The target is a bacterial 8-oxo-dGTP diphosphatase.

Target sequence: MKKIRVAAAIICKDGKVFAARRKGGTYDGFWEFPGGKIESGETAEQALIREVREELNAEISIQSFFKRVRWEYPEFILSMDCFLCSLKTPAYELCVHQDARWLDTTEINSVQWLPADISIIEELKTVL

Starting minibinder sequence: MSRSAVTTLFYEAALRLRREGKATEENAERVFDEVARELGLTDPRELESYRRQLLIVVFSPPPVR

Folding the sequences together gives this model.
């Protein structure tokens, strides 16, 4: 079975987490943590810094490893390394997403998360 | 039951249909109705949202970032 490795940035600020809304393609309008595939020759952390630059035109500091999600689709196994992060830059730009929100624990369940991303929400609430 | 827990149940049911090779509109609607009834969901807006989410997962290739 094919395994695809991705990294996801859980960008936190003042008890809130950054969520981005997918634009176009499959799952248009679903919400996700920014991130993407870990490419050949990259660490998960390097991939995450690159992906946040590409998607948000922003810099992050990676604070700690949060969780590795294994989500089994019929087509492949997703292995997603999730890191708690903070923004180093004061602003961000939506380079590929159609929307973004900072969500606190009362708001985090108000958006439609991707399947892999929703799997960490309840645990994430305990550390915000 | 939290919204994320309910959503997860619909996602798991959708993926089961795909794994079993039973991803049809008829089966998706039947599974939606069964899960909604089992959980006692009655709010039309919530039902519409969960139905849409389930149908997307039943028929869409998984997202790749």
């Amino acid at each position: 079975m094919k395994k695809i490795r991705v990294a996801a940035a859980i960008i936190c600020k003042d008890g809130k987490v950054f969520a981005a809304r997918r634009k176009g393609g499959t799952y248009d309008g679903f919400w996700e943590f920014p991130g993407g595939k870990i490419e050949s020759g990259e660490t998960a952390e390097q991939a995450l810094i690159r992906e946040v630059r590409e998607e948000l035109n922003a810099e992050i500091s990676i604070q700690s490893f949060f969780k590795r999600v294994r989500w089994e689709y019929p087509e492949f196994i997703l292995s997603m390394d999730c890191f708690l992060c903070s923004l180093k830059t004061p602003a961000y730009e939506l380079c590929v997403h159609q929307d973004a929100r900072w969500l606190d624990t009362t708001e985090i369940n108000s958006v439609q998360w991707l399947p892999a991303d929703i799997s960490i929400i309840e645990e994430l609430k305990t550390v915000l | 039951m939290s919204r994320s827990a309910v959503t997860t149940l619909f996602y798991e049911a959708a993926l089961r249909l795909r794994r079993e090779g039973k991803a049809t509109e008829e089966n998706a609607e039947r599974v939606f109705d069964e899960v909604a009834r089992e959980l006692g969901l009655t709010d039309p807006r919530e039902l519409e949202s969960y139905r849409r989410q389930l149908l997307i997962v039943v028929f869409s290739p998984p997202p790749v970032r």

Every structure and every verdict on binding here comes from computation, and none has been measured.

## Mutant 1: positions 18 and 56

The binder changes R to H at position 18 and I to V at position 56. R18 forms a salt bridge with target E75, while I56 rests against target Y27 and F30.

Predicted affinity decreases, so the starting sequence remains the working design. H18 touches target P74 but makes no salt bridge, and the smaller V56 keeps both aromatic partners. The lost charge pair is a plausible cause.

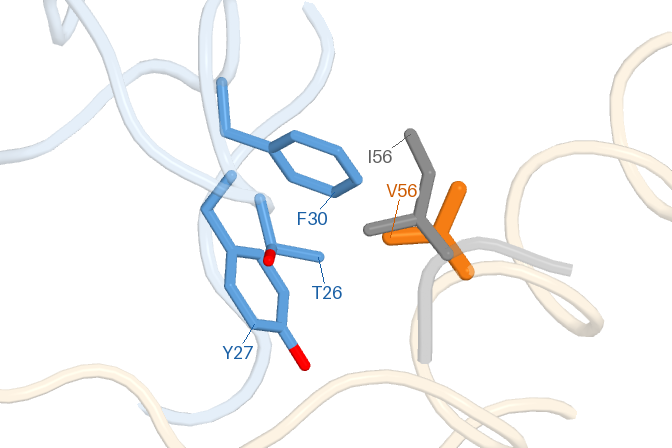
I to V at position 56, with the old side chain gray, the new one orange, and target T26, Y27 and F30 blue. Each close-up shows one of several predicted models, with close polar atoms joined by dashes; the text follows the consensus of the predictions, so the two can differ.

## Mutant 2: positions 2, 54 and 57

This mutant combines S to T at position 2, L to F at position 54 and V to I at position 57. S2 grazes target E122, L54 has no lasting partner, and V57 touches target Y27.

The combination is predicted to be neutral and is not kept. T2 and F54 remain peripheral and I57 still meets Y27, which may be why little changes.

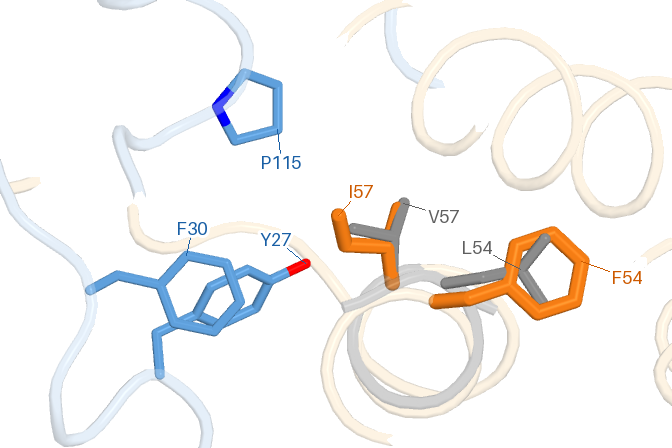
V to I at position 57 and L to F at position 54, with target Y27, F30 and P115.

## Mutant 3: positions 53 and 63

Next come Q to E at position 53 and P to I at position 63. Q53 lies against target Q112, and P63, in the binder's tail, sits among target Y27, Y73 and L114.

The mutant ranks lower. Both new residues keep those neighbours, although I63 meets Y73 through a backbone hydrogen bond instead of packing. Binder Y11 also loses its hydrogen bond to target W113. Proline's rigid ring may help shape the tail.

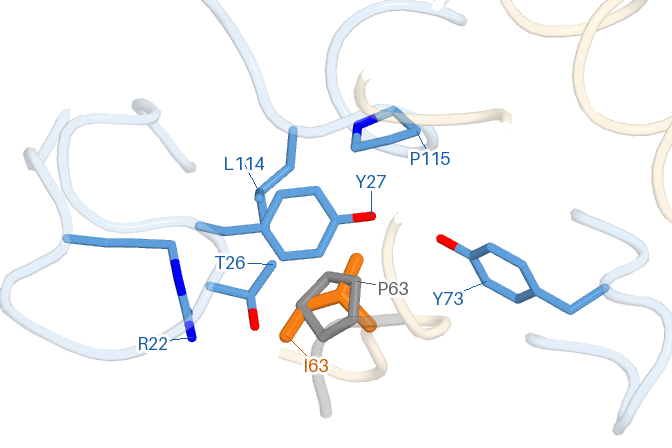
P to I at position 63, with target Y27, Y73 and L114.

## Mutant 4: positions 56, 60 and 62

The substitutions are I to P at position 56, S to G at position 60 and P to F at position 62. On the target, I56 touches Y27 and F30, S60 touches T26 and Y27, and P62 touches Y73, E75 and F76.

Predicted affinity decreases sharply, and the binder cannot be placed reliably. Proline may disrupt its third helix, while the other substitutions could loosen its tail.

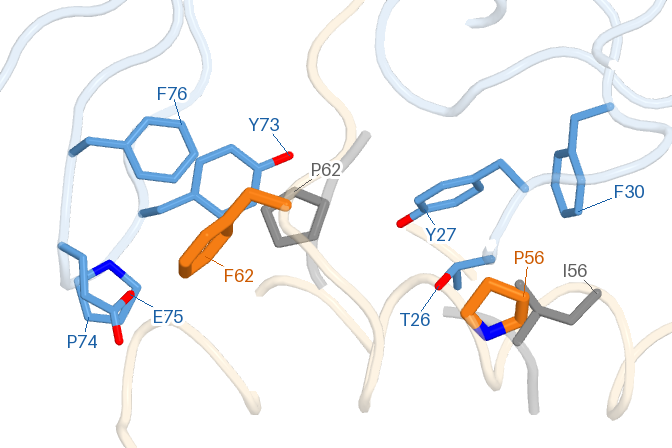
P to F at position 62 and I to P at position 56, with target Y27, F30, Y73 and F76.

## Mutant 5: positions 4, 11 and 53

Here the binder takes S to L at position 4, Y to I at position 11 and Q to H at position 53. S4 hydrogen bonds to target N109 and E122, Y11 to the backbone of target W113, and Q53 contacts target Q112.

This is expected to be a weaker binder. H53 gains hydrogen bonds to Q112 and W113, but L4 and I11 lose theirs, and I11 no longer reaches target I118. The losses along the first helix may outweigh the gains.

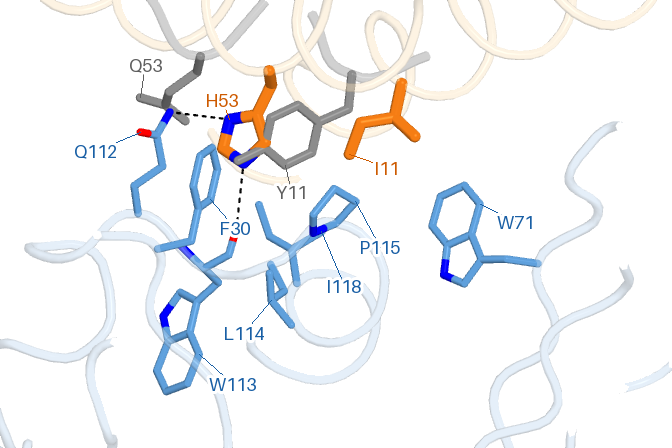
Y to I at position 11 and Q to H at position 53, with target W71, Q112, W113 and P115.

## Mutant 6: positions 11 and 63

Y to F at position 11 is paired with P to I at position 63. Besides bonding to target W113, Y11 leans on target P115 and I118. P63 contacts target Y27, Y73 and L114.

The pair comes out behind in the prediction. F11 keeps its packing but lacks the hydroxyl for the hydrogen bond, and I63 trades Y73 for target R22. Either loss could matter.

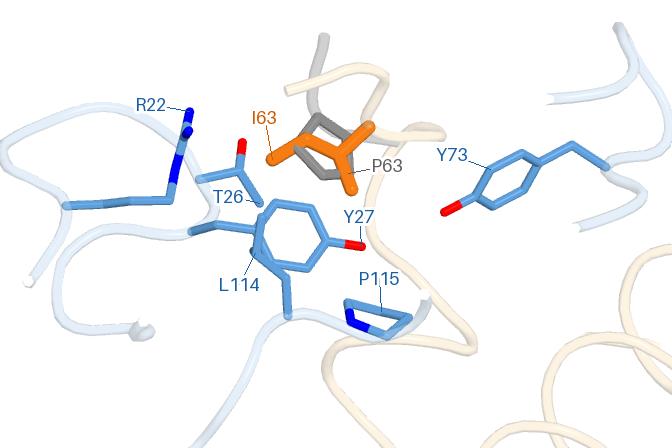
P to I at position 63, with target R22, Y27, Y73 and L114.

## Mutant 7: positions 2 and 61

This mutant carries S to K at position 2 and P to Q at position 61. S2 only brushes target E122, while P61 rests on target T26.

It is predicted to be deleterious. K2 forms a salt bridge with E122 but also approaches target K125, and Q61 shifts to target E75. Repulsion between the lysines, or a floppier tail, could cancel the benefit of the new bridge.

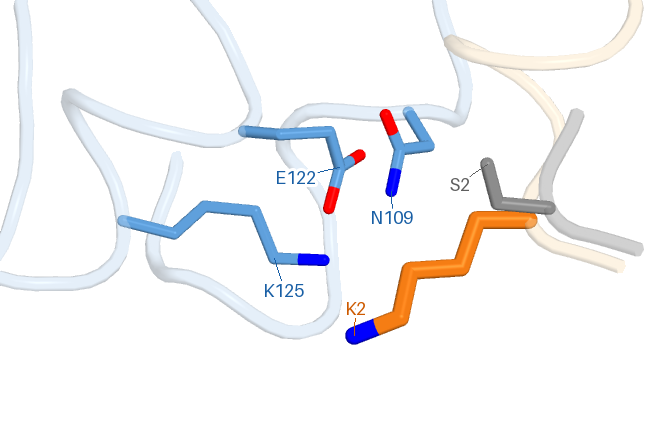
S to K at position 2, with target N109, E122 and K125.

## Mutant 8: positions 2 and 63

Now S to D at position 2 joins P to W at position 63. S2 lies at the edge near target E122, and P63 nestles between target Y27, Y73 and L114.

The mutant ranks far lower, with no trustworthy binding geometry. Tryptophan is probably too bulky for the proline's place, and aspartate may repel E122.

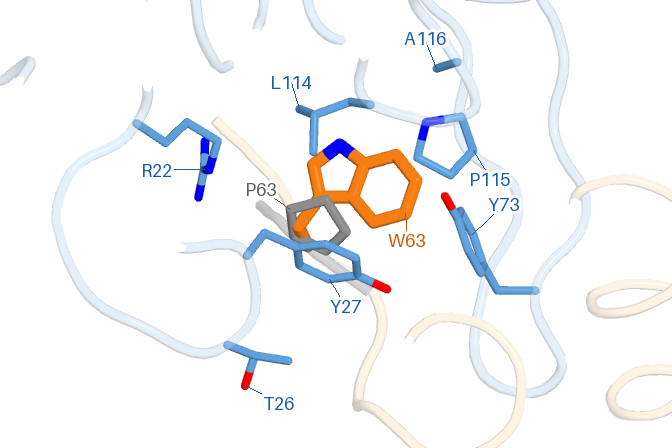
P to W at position 63, with target Y27, Y73 and L114.

## Mutant 9: positions 7, 18 and 52

The changes are T to I at position 7, R to V at position 18 and R to K at position 52. T7 touches target I118, R18 pairs with target E75, and R52 has no consistent contact.

Predicted affinity decreases. The placement is too uncertain to read new contacts, but valine cannot form a salt bridge, making position 18 a reasonable suspect.

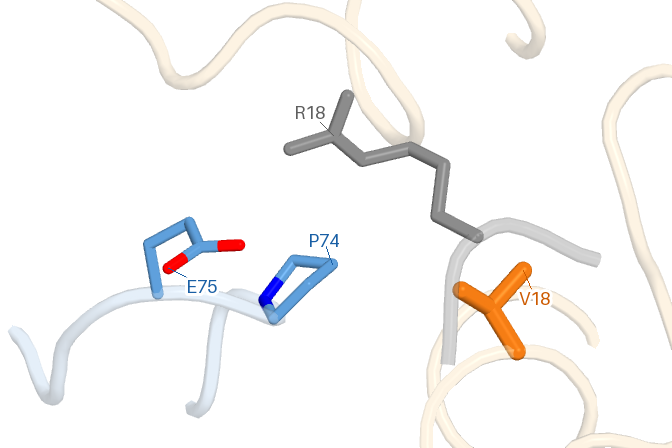
R to V at position 18, with target P74 and E75.

## Mutant 10: positions 18 and 63

R to E at position 18 accompanies P to I at position 63. R18 engages target P74 and E75, while P63 meets target Y27, Y73 and L114.

This is expected to be a much weaker binder, and no dependable arrangement emerges. A negative charge facing E75 likely turns attraction into repulsion, adding to any cost of removing the proline.

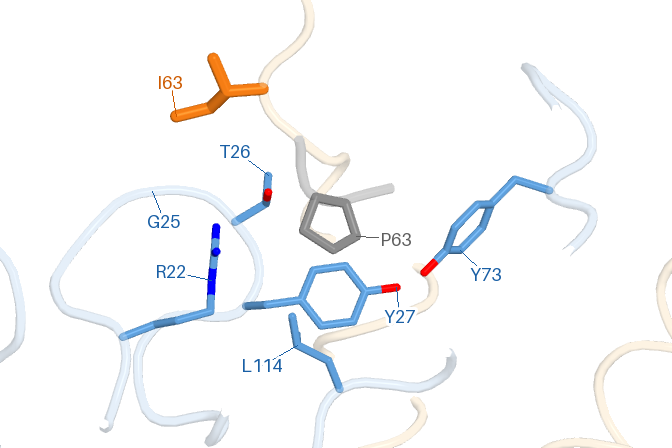
P to I at position 63, laid onto the working design's pose, with target Y27, Y73 and L114.

## Mutant 11: positions 15, 52 and 64

This mutant has L to W at position 15, R to Y at position 52 and V to I at position 64. L15 lies on target W71 and Y73, R52 lacks a steady partner, and V64 touches target K37 and F76.

It falls far behind in the prediction, and its contacts are unresolved. One possibility is that W15 crowds the aromatic surface that leucine fits.

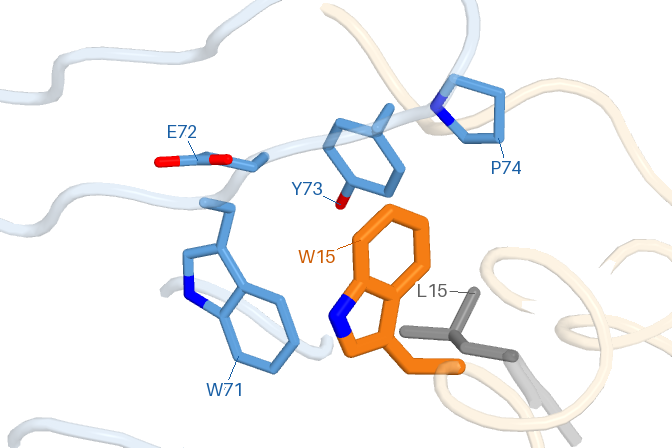
L to W at position 15, with target W71, E72, Y73 and P74.

## Mutant 12: positions 3, 8 and 65

The substitutions are R to A at position 3, T to L at position 8 and R to K at position 65. R3 skims target N109 and S110, T8 just reaches target I118, and R65 forms salt bridges with target E32 and D117.

Predicted affinity increases, and this becomes the working design. L8 settles against target W71, I118 and S119. K65 keeps the salt bridges and adds target V6 and M80, while A3 stays marginal. Filling a hydrophobic gap with leucine is an appealing explanation, though its effect is not isolated.

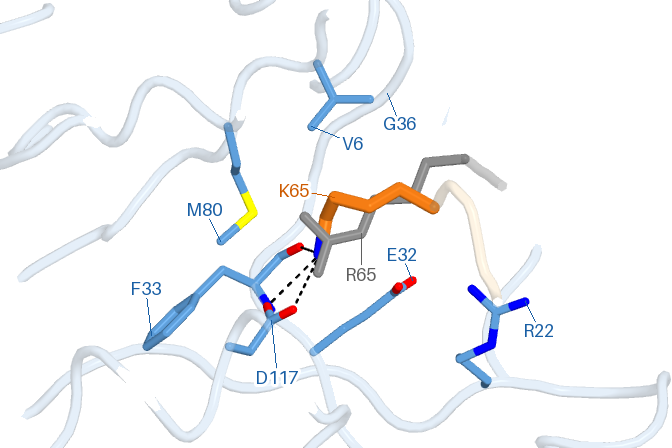
R to K at position 65, with target V6, E32, M80 and D117.

## Mutant 13: positions 4 and 56

Next are S to Y at position 4 and I to L at position 56. S4 hydrogen bonds to target N109 and sits against target I118 and I121. I56 contacts target Y27 and F30.

The pair is predicted to be strongly deleterious, leaving the binder's position uncertain. Tyrosine may not fit the serine's small space, and leucine's different branching may suit the aromatic patch less well.

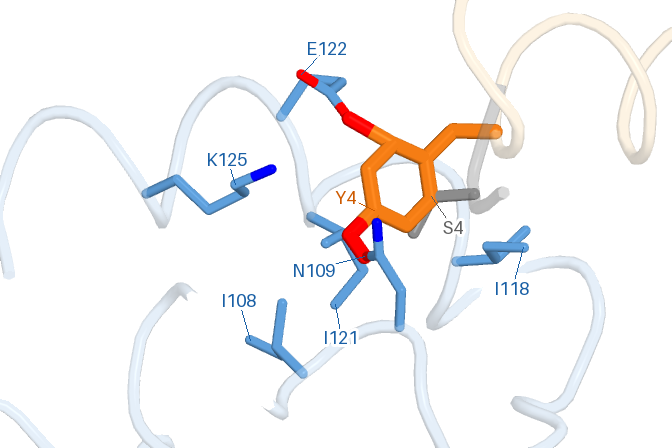
S to Y at position 4, with target N109, I118, I121 and E122.

## Mutant 14: positions 56 and 65

Here I to Y at position 56 comes with K to R at position 65. I56 lies against target Y27 and F30, and K65 bridges to target E32 and D117.

The mutant comes out ahead in the prediction, and both substitutions carry forward. Y56 keeps the aromatic contacts and adds a hydrogen bond to the Y27 backbone. R65 merely grazes target G36 in this model, and binder Y11 loses its bond to target W113, so the new tyrosine seems the likelier contributor.

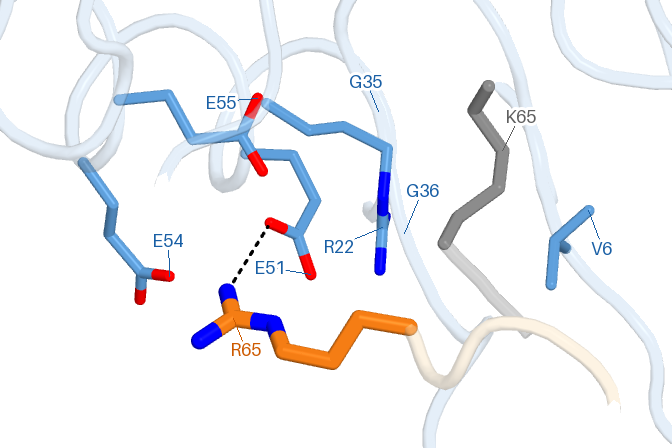
K to R at position 65, with target V6, R22, G35 and G36.

## Mutant 15: positions 15 and 56

The binder now takes L to I at position 15 and Y to L at position 56. L15 touches target W71 and Y73, while Y56 contacts target F30 and hydrogen bonds to target Y27.

Predicted affinity decreases steeply. Both new residues keep their packing partners, but the bond to Y27 disappears and the binder's tail lets go of target T26. Hydrophobic contact alone may not hold this target loop as well.

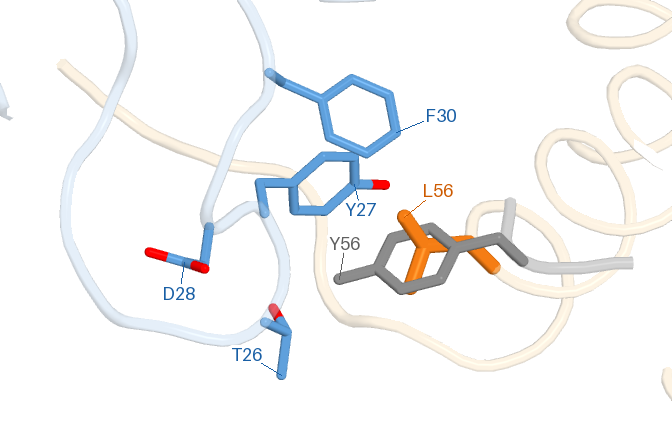
Y to L at position 56, with target T26, Y27, D28 and F30.

## Mutant 16: positions 12, 18 and 64

This mutant combines E to V at position 12, R to K at position 18 and V to A at position 64. E12 brushes target W71, R18 pairs with target E75, and the V64 backbone bonds to target R22.

It ranks much lower and has no reliable placement. Lysine preserves the charge, so arginine's shape may matter too, but the other substitutions could equally be responsible.

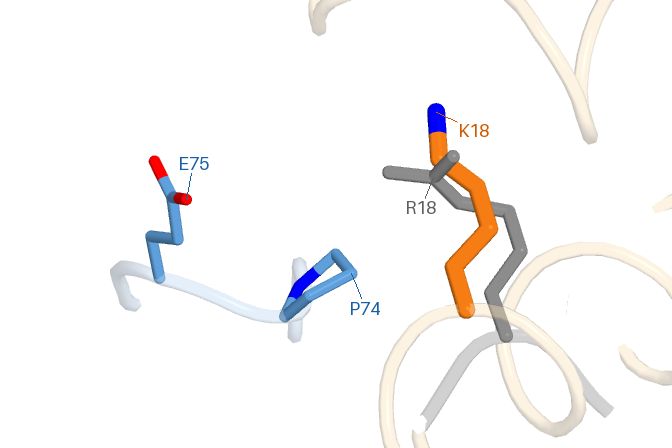
R to K at position 18, with target P74 and E75.

## Mutant 17: positions 3 and 11

The changes are A to L at position 3 and Y to F at position 11. A3 touches target N109, and Y11 rests on target P115 and I118.

A much weaker binder is expected. The contacts do not explain why: both residues keep their partners, and the working design already lacks the hydrogen bond from Y11 to target W113.

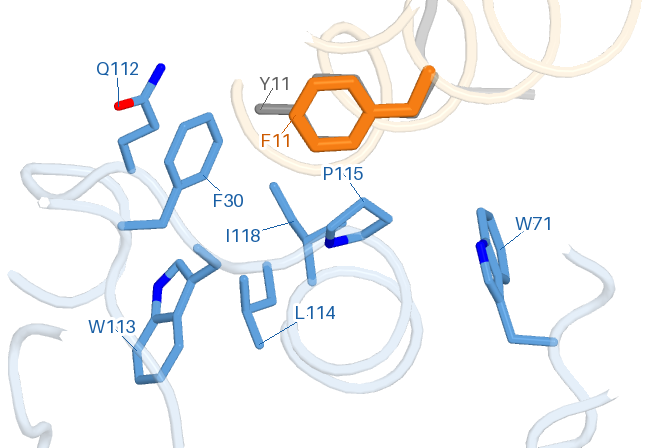
Y to F at position 11, with target W113, P115 and I118.

## Mutant 18: positions 3 and 15

A to R at position 3 is paired with L to M at position 15. A3 contacts target N109, and L15 lies across target W71 and Y73.

The pair is predicted to be strongly beneficial and becomes the working design. M15 keeps the same partners, R3 only skims N109, and binder Y11 gains contact with W71, while some hydrogen bonds from binder S4 and Q53 disappear. Flexible methionine may fit the aromatic rings more closely, but the contacts do not account for so large a gain, and R3 may contribute.

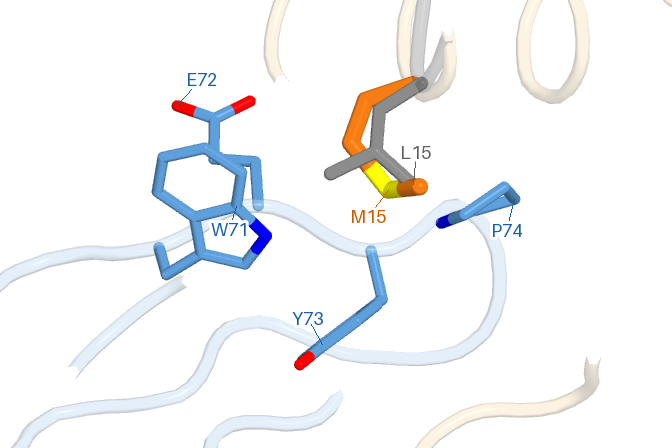
L to M at position 15, with target W71, E72, Y73 and P74.

## What the predictions favor

Mutant 18 is the best design overall and ranks far above the start. With R3 and R65 restored, its net substitutions are T to L at position 8, L to M at position 15 and I to Y at position 56.

Final sequence: MSRSAVTLLFYEAAMRLRREGKATEENAERVFDEVARELGLTDPRELESYRRQLLYVVFSPPPVR

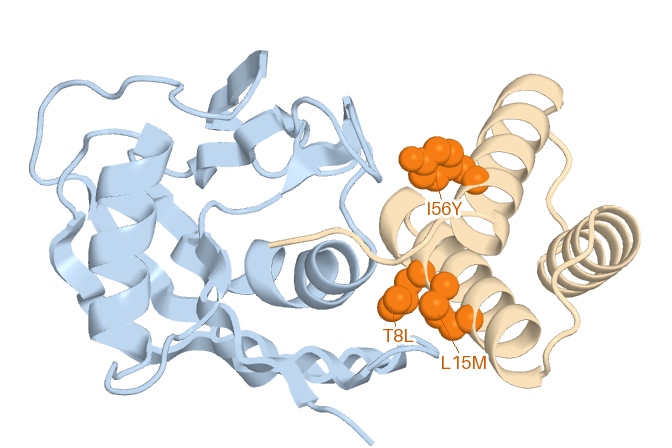
The final complex, with the target pale blue, the binder pale orange and side chains that differ from the start as orange spheres.

Along the binder's first helix, the predictions favor a hydrophobic face, with L8, Y11 and M15 covering target W71, Y73, P115 and I118. A small polar S4 bonds to target N109 at one end, while R18 and R19 engage target E72, P74 and E75 at the other. On the third helix, they favor Y56, which offers a ring to target Y27 and F30 along with a hydrogen bond. In the tail, they favor prolines at positions 61 to 63 against target T26, Y27, Y73 and F76, and a positive residue at position 65 near target E32 and D117.

The changes to avoid are bulky residues at position 4, replacements for Y11 or R18, W or I at position 15, P, V or L at position 56, and loss of the tail prolines. Each appears only alongside other substitutions, so these are patterns across the predictions, with no single residue's effect established.